Scientist: The target is an iron chaperone from Lactococcus: MTAEDYYATLDSSQDPHVLALRKLIMENAQVEELIAWSMPTFKLKATGKNFLSIKATKKFVSLYIFQDKGGDSVQQEIIFDTFKDYAPSTGGGGQMITVRFDYKKNLPEQLLKDFIQFQVKAVTEK

The starting nanobody is: QVQLQESGGGLVQPGGSLRLSCAASGTNSIIYLMGWYRQAPGKERELVASIWLSGYANYAESVEGRFTISRDNVKNTLYLQMNSLKPEDTAMYYCRDFSGDSWGQGTQVTVSS

Structure prediction before any mutation:
């Protein structure tokens, strides 16, 4: 399955948010897009590591934000504060933070642009 | 490396107002996220407010509705407008650049009871 095959499965309720989120990621980070865990996964070209993934559900699109193991980072605090209205949660033993964008609400595009650029800098300038 | 300089602290009566400033210098890099922390005697340092480059802001519940964070991206200056001040707002206030792990020296705010 290619990433394009994944996006071809979306219905009209999902398309606007999922494709907008994909576009925001591709436009604001130098990434390679592939399928991992049956969903679009974006690896940073500079590090070769997983950076973000997205998953379309029936009611919302999830953004998965990869982080180093440790769970209690300054990054986790920033993400939870920033996306407090977007149902943030931890998963994968603290290696991943999930935020969720309901299809019935506007996608916070400018905030996402700022966050993606911040996150690229935070990961690549360490 | 960014350098941060706070100003505007002082002594004020309950119900009064103060405006804190934080000038950022020493970098040409974009500062995406800045914020204000405070630390009262005997307490942990806590995030008061933060603001993204785009102007998107977040506030601690204890200050929401009373404090307003803003930034001037041309001058690289962060502000905190503090209205309806209470004795529990007494603390050292610190400016932070989240990208570079940089802190200012702090400015004291004292609200007399």
């Amino acid at each position: 399955m290619t990433a394009e095959d994944y996006y071809a499965t979306l219905d009209s309720s999902q398309d606007p948010h999922v494709l907008a989120l994909r576009k925001l990621i591709m436009e604001n980070a130098q990434v390679e897009e592939l399928i991992a865990w049956s969903m679009p996964t974006f690896k940073l070209k500079a590090t070769g590591k997983n950076f973000l993934s997205i998953k379309a559900t029936k009611k919302f699109v999830s953004l998965y934000i990869f982080q180093d193991k440790g769970g209690d980072s300054v990054q986790q605090e920033i993400i939870f504060d920033t996306f407090k209205d977007y149902a943030p949660s931890t998963g994968g033993g603290g290696q991943m933070i999930t935020v969720r964008f309901d299809y019935k609400k506007n996608l916070p595009e400018q905030l996402l642009k700022d966050f993606i650029q911040f996150q690229v800098k935070a990961v690549t300038e360490k | 490396q960014v350098q941060l300089q706070e100003s505007g602290g002082g002594l004020v009566q309950p119900g009064g107002s103060l405006r804190l400033s934080c000038a950022a210098s020493g970098t040409n890099s974009i500062i995406y996220l800045m914020g204000w922390y405070r630390q009262a005697p005997g307490k942990e340092r806590e995030l008061v407010a933060s603001i993204w480059l785009s102007g998107y802001a977040n506030y601690a519940e204890s200050v929401e509705g009373r404090f307003t964070i803003s930034r001037d991206n041309v001058k690289n200056t962060l502000y905190l407008q503090m209205n309806s001040l209470k004795p529990e707002d007494t603390a050292m206030y610190y400016c932070r650049d989240f990208s570079g792990d940089s802190w200012g020296q702090g400015t004291q705010v004292t609200v007399s009871s």

Colleague: Every structure and outcome here is a computed prediction about the interface, not a measurement.

Scientist: Numbering sequentially along each chain, the first candidate is Ile30Tyr/Tyr59Asp. Binder Ile30 in CDR1 only grazes target Lys121, and Tyr59 in CDR2 grazes target Lys84. Does the pair impair binding?

Colleague: Yes, predicted binding is impaired, so the starting design remains the running best. Both new residues still just brush the same lysines. The contacts don't explain the decline, and neither change can be singled out.

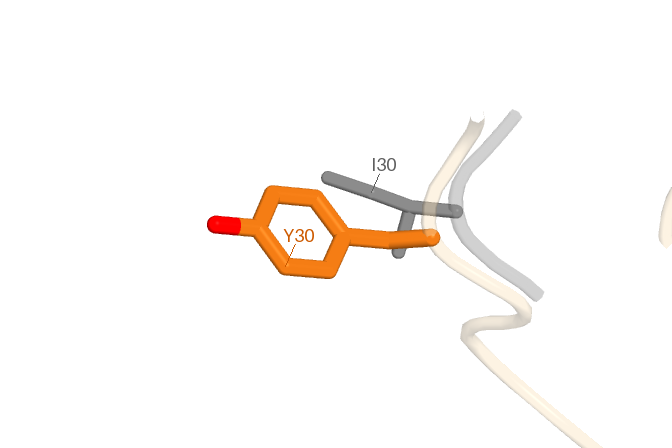
Close-up of Ile30Tyr, with the old side chain gray and the new one orange; target residues, blue in these views, are too distant to appear here. Here and below, any dashes link polar atoms that lie close in one sampled model; the text follows the consensus of the predictions, so the two can differ.

Scientist: Ser54 in CDR2 rests against target Gln110 and hydrogen-bonds to target Asp114 through both backbone and side chain. Does Ser54Arg improve on the running best?

Colleague: Yes, predicted binding improves, and this becomes the running best. Arginine keeps the backbone bond, forms a salt bridge with Asp114 and hydrogen-bonds to Gln110. Binder Trp52 also gains contact with target Ile78. These additions may outweigh the cost of lying against the target's positively charged Lys113.

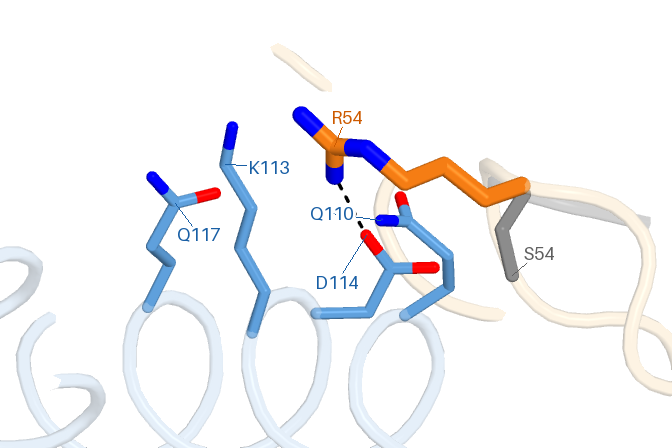
Ser54Arg with target Gln110, Lys113, Asp114 and Gln117.

Scientist: Tyr56, also in CDR2, packs against target Leu111. Does the Tyr56Lys variant outperform the running best?

Colleague: No, it is predicted to underperform badly. The model cannot place the binder with confidence, so there are no new contacts to read. Plausibly, a flexible, charged side chain is a poor replacement for a ring covering a hydrophobic leucine.

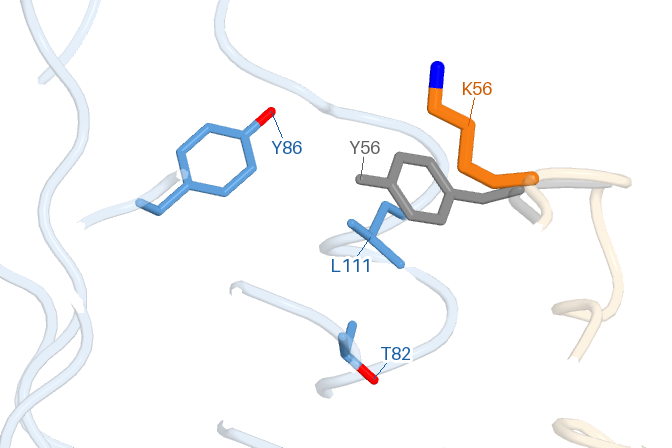
Tyr56Lys laid onto the earlier design's pose, with target Thr82, Tyr86 and Leu111.

Scientist: Arg54 engages target Gln110, Lys113 and Asp114, including that salt bridge. What is the expected outcome of Arg54Lys?

Colleague: Likely much impaired relative to the running best, with no reliable binding arrangement. Positive charge alone seems insufficient here. Lysine lacks arginine's flat, branched hydrogen-bonding group, though whether that accounts for the drop is uncertain.

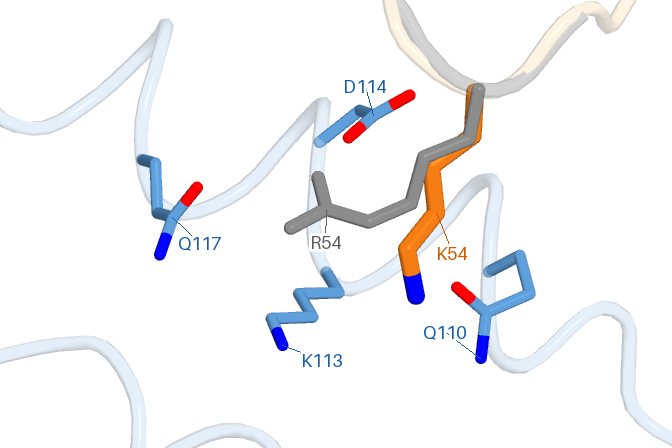
Arg54Lys laid onto the earlier design's pose, with target Gln110, Lys113, Asp114 and Gln117.

Scientist: Arg54Gly removes the side chain that contacts those same target residues. Should I worry that it might wreck binding?

Colleague: No, it should enhance predicted binding, and it becomes the running best. Glycine retains only the backbone hydrogen bond to target Asp114, while neighboring binder Leu53 loses its own backbone bond to that residue. The salt bridge is therefore dispensable in the model. Glycine might ease the loop's turn or relieve repulsion from target Lys113, but the contacts alone don't explain the gain.

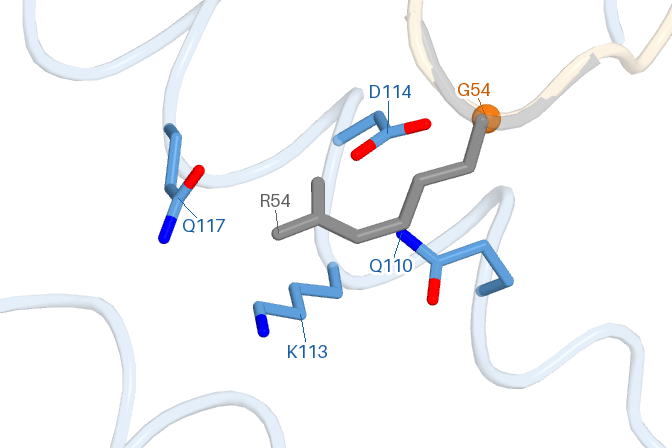
Arg54Gly with target Gln110, Lys113, Asp114 and Gln117.

Scientist: Leu33 in CDR1 sits against target Ile78. Is Leu33Glu expected to enhance or reduce affinity?

Colleague: It is expected to reduce it sharply, and no dependable model of the complex emerges. The likely problem is pressing a carboxylate against a hydrophobic patch, where it would give up water without gaining a charged partner.

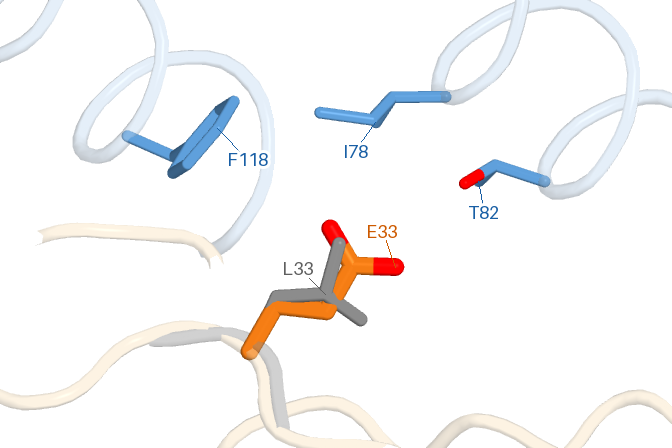
Leu33Glu laid onto the earlier design's pose, with target Ile78, Thr82 and Phe118.

Scientist: Gly54 holds target Asp114 through its backbone alone. Does Gly54Asn impair binding?

Colleague: Yes, predicted binding is severely impaired, and the binder's placement becomes uncertain. Size alone can't be the reason, since the larger arginine is accommodated. The position seems sensitive to exact side-chain geometry.

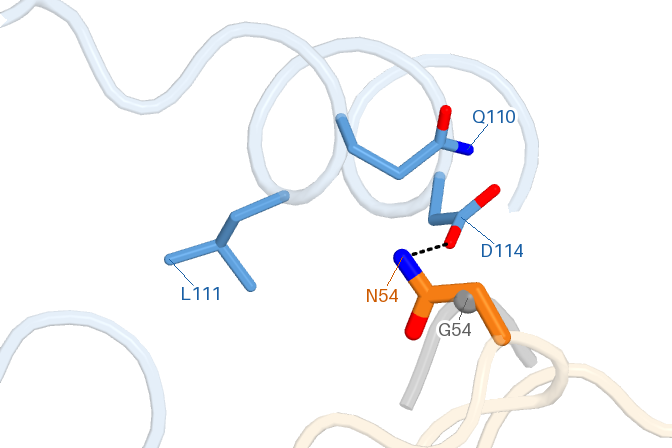
Gly54Asn with target Gln110, Leu111 and Asp114.

Scientist: Next is Tyr59Ile/Ser99Asp. Tyr59 brushes target Lys84, while Ser99 in CDR3 now makes only glancing contact with target Phe118 and Lys121. Compared with the running best, has binding improved?

Colleague: Yes, in the prediction it has, and both changes join Gly54 in the running best. Asp99 packs against Phe118 and Lys121 and forms a salt bridge with the lysine. Ile59 stays marginal, while binder Asn58 gains a hydrogen bond to target Asp81. The charge pairing is an attractive explanation, but the changes come together, so the credit can't be divided.

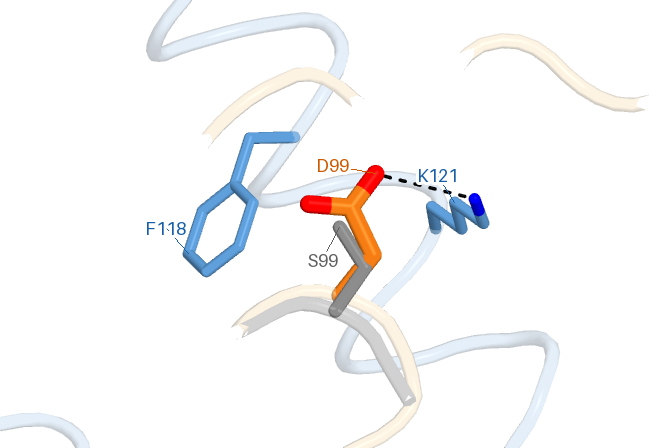
Ser99Asp with target Phe118 and Lys121.

Scientist: Phe98 in CDR3 lies against target Ile78. Does Phe98Gln outperform the running best?

Colleague: No, its predicted binding falls far short. Glutamine scarcely reaches Ile78, and binder Asn58 loses its hydrogen bond to target Asp81. A polar amide probably can't replace the broad, nonpolar face that the ring offers the isoleucine.

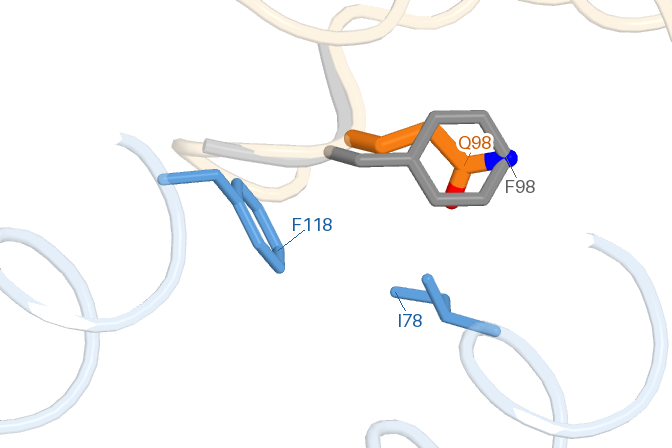
Phe98Gln with target Ile78 and Phe118.

Scientist: Leu33 contacts target Ile78, and Asp99 contacts target Phe118 and pairs with Lys121. What outcome is expected for Leu33Ile/Asp99Ser?

Colleague: Likely impaired relative to the running best. Ile33 packs against Phe118 instead of Ile78, and Ser99 touches Lys121 without a salt bridge. Binder Leu47 picks up contact with target Asp81, but binder Asn58 loses its bond there. Either the shifted packing or the missing charge could be responsible.

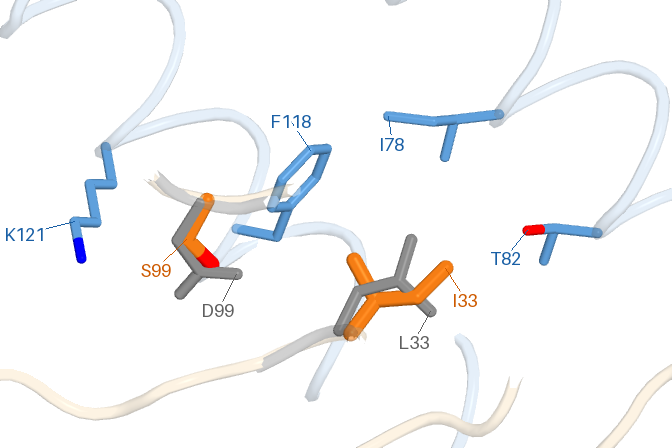
Leu33Ile/Asp99Ser with target Ile78, Thr82, Phe118 and Lys121.

Scientist: Tyr32 in CDR1 lies across Gln117, Phe118 and Lys121 on a target helix. I'm worried Tyr32Val might wreck binding. Should I be?

Colleague: Yes, binding is predicted to worsen greatly. Valine contacts target Asp114 and Phe118 but no longer packs against Gln117 or Lys121. It seems too short to span the stretch of helix that tyrosine covers.

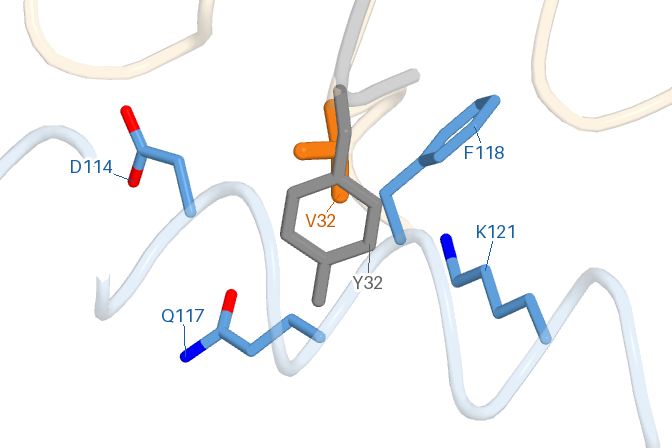
Tyr32Val with target Asp114, Gln117, Phe118 and Lys121.

Scientist: Ser29 in CDR1 is just within reach of target Lys121, and Arg96 in CDR3 skims target Val74. Is Ser29Arg/Arg96Pro expected to enhance or reduce affinity?

Colleague: It is expected to reduce it strongly. Arg29 brings positive charge near Lys121, and Pro96 has no consistent target contact. Binder Tyr37 gains a hydrogen bond to target Glu77 and binder Leu47 meets target Asp81, but the Asn58 hydrogen bond and Asp99's packing on Lys121 disappear. Charge repulsion, a proline-distorted CDR3, or both could be at work.

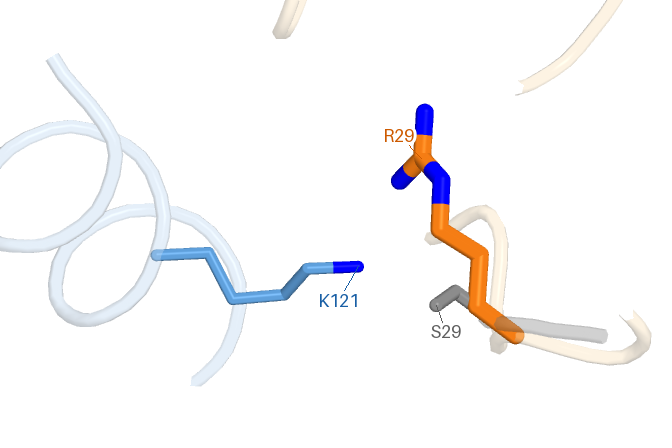
Ser29Arg with target Lys121.

Scientist: Ile30 now hydrogen-bonds to target Lys121 through its backbone, while Asp99 packs on target Phe118 and Lys121 and makes the salt bridge. Does Ile30Thr/Asp99Glu impair binding?

Colleague: Yes, predicted binding is weaker. Thr30 and Glu99 preserve all those interactions, although binder Asn58 loses its bond to target Asp81. The longer acid might nudge the binder out of position, but the threonine could also matter, and the local contacts give no clear answer.

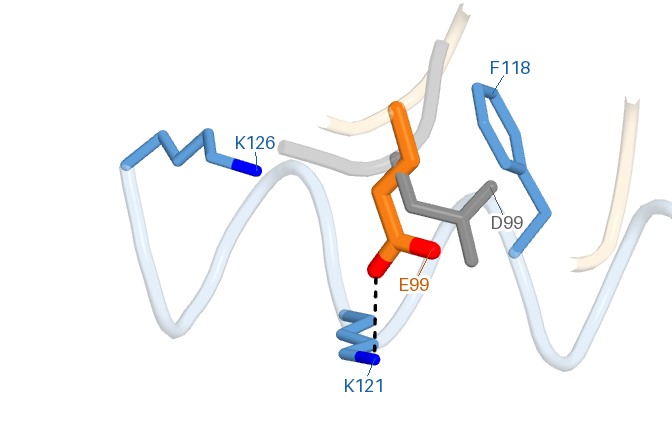
Asp99Glu with target Phe118, Lys121 and Lys126.

Scientist: Back to Tyr32, which covers target Gln117, Phe118 and Lys121. Does Tyr32Arg improve on the running best?

Colleague: No, predicted binding declines steeply. Arginine hydrogen-bonds to Gln117 and packs against it and Phe118, but leaves Lys121. That lysine also loses its bond to the binder's Ile30 backbone and its salt bridge with Asp99. The added positive charge may push it away. Taken with valine, this suggests the site favors a broad, uncharged ring.

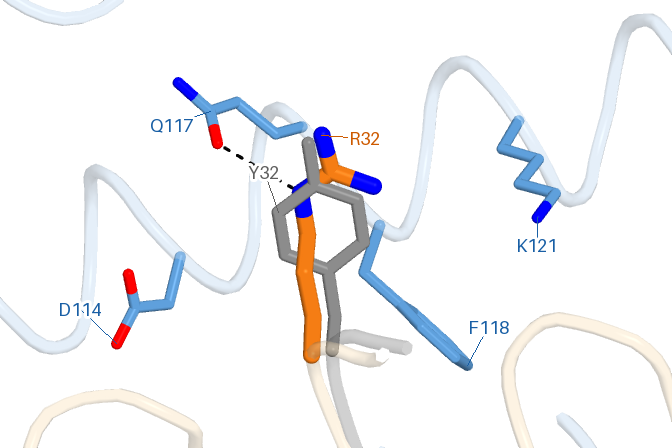
Tyr32Arg with target Asp114, Gln117, Phe118 and Lys121.

Scientist: Gly54 still has just its backbone bond to target Asp114. Does Gly54Glu outperform the running best?

Colleague: No, it underperforms by a wide margin in the prediction. Glutamate keeps that bond and packs against target Gln110 and Asp114, but sets its negative charge beside the aspartate's. Binder Asn58 also loses its bond to target Asp81. Repulsion is a plausible cost here, though charge can't explain the results for lysine and asparagine.

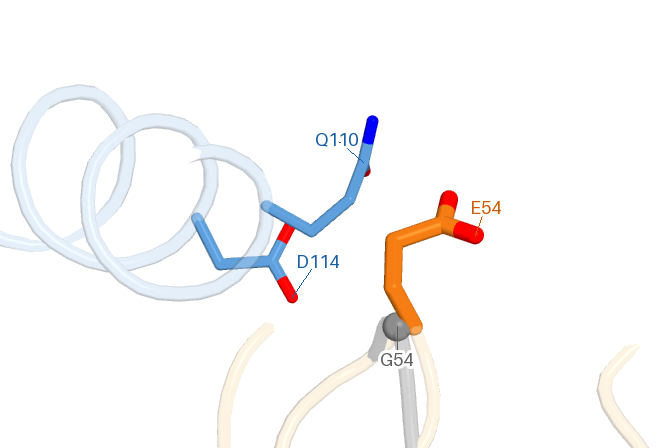
Gly54Glu with target Gln110 and Asp114.

Scientist: Tyr56 rests on target Leu111. What is the expected outcome of Tyr56Leu?

Colleague: Likely impaired relative to the running best, though less drastically than with lysine. Leucine still packs against Leu111. That ordering suggests nonpolar contact matters here, and that the aromatic ring supplies it better than a smaller, branched side chain.

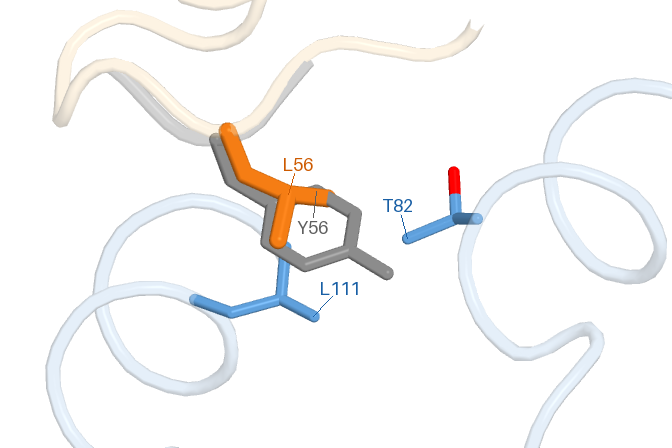
Tyr56Leu with target Thr82 and Leu111.

Scientist: Ile59 makes only faint contact with target Lys84. Should I worry about Ile59Lys?

Colleague: No, it seems to leave predicted binding about the same, and the running best keeps isoleucine. Lys59 makes no lasting contact with the target. This position probably lies at the rim, where a charged side chain can stay in water.

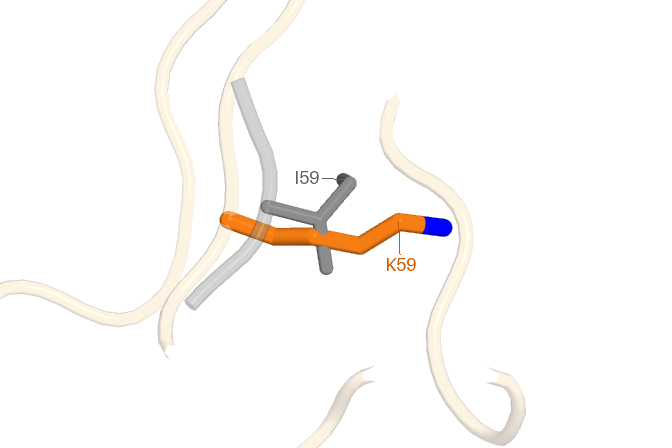
Ile59Lys, with no target residue near enough to be drawn.

Scientist: Phe98 packs against target Ile78. Is Phe98Ile expected to enhance or reduce affinity?

Colleague: It is expected to reduce it substantially. Isoleucine still packs against Ile78, so the list of contacts doesn't explain the loss. With glutamine also faring poorly, the ring's size and flat shape may matter beyond simple hydrophobicity.

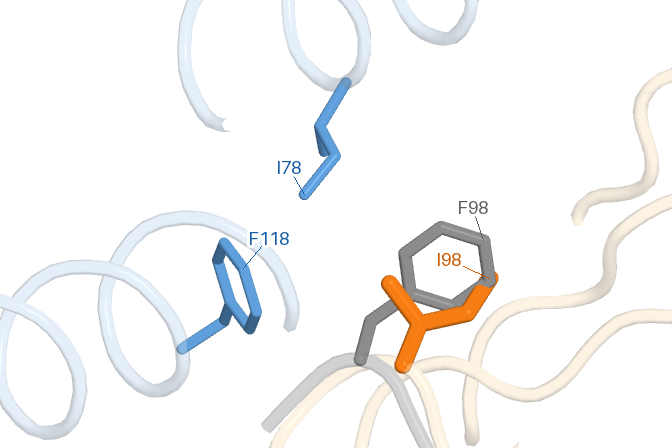
Phe98Ile with target Ile78 and Phe118.

Scientist: Which design is best overall?

Colleague: The one carrying Ser54Gly/Tyr59Ile/Ser99Asp. Its predicted binding is far better than the starting design's, and its interface is modelled with confidence. Its sequence is: QVQLQESGGGLVQPGGSLRLSCAASGTNSIIYLMGWYRQAPGKERELVASIWLGGYANIAESVEGRFTISRDNVKNTLYLQMNSLKPEDTAMYYCRDFDGDSWGQGTQVTVSS

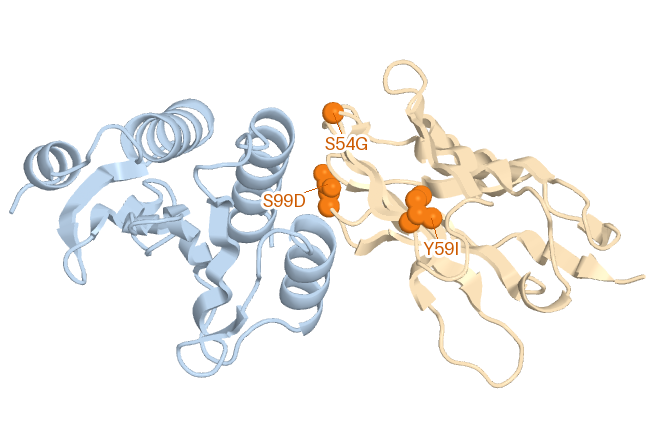
The whole final complex, with the target pale blue, the binder pale orange and the side chains that differ from the start as orange spheres.

Scientist: So what does this target want from a binder?

Colleague: The predictions favor aromatic and nonpolar side chains over the target's helices. Binder Tyr32 spans target Gln117, Phe118 and Lys121; binder Leu33 and Phe98 cover target Ile78; and binder Tyr56 covers target Leu111. Binder Trp52 hydrogen-bonds to target Thr82 and contacts Leu111, Asp114, Phe115 and Phe118. It looks central, although no candidate changes it.

Around that core, they favor glycine at binder position 54, with its backbone bonded to target Asp114, and arginine as the runner-up. The best design also holds target Lys121 with Asp99 and the Ile30 backbone, and target Asp81 with Asn58, though these bonds are never tested alone. Binder position 59 accepts isoleucine or lysine about equally.

The predictions argue against replacing the rings at binder positions 32, 56 and 98, even with aliphatic side chains, and against glutamate at 33 or lysine, asparagine or glutamate at 54. Added positive charge near target Lys121 also looks unfavorable, as does proline at binder position 96, though that is seen only alongside another change.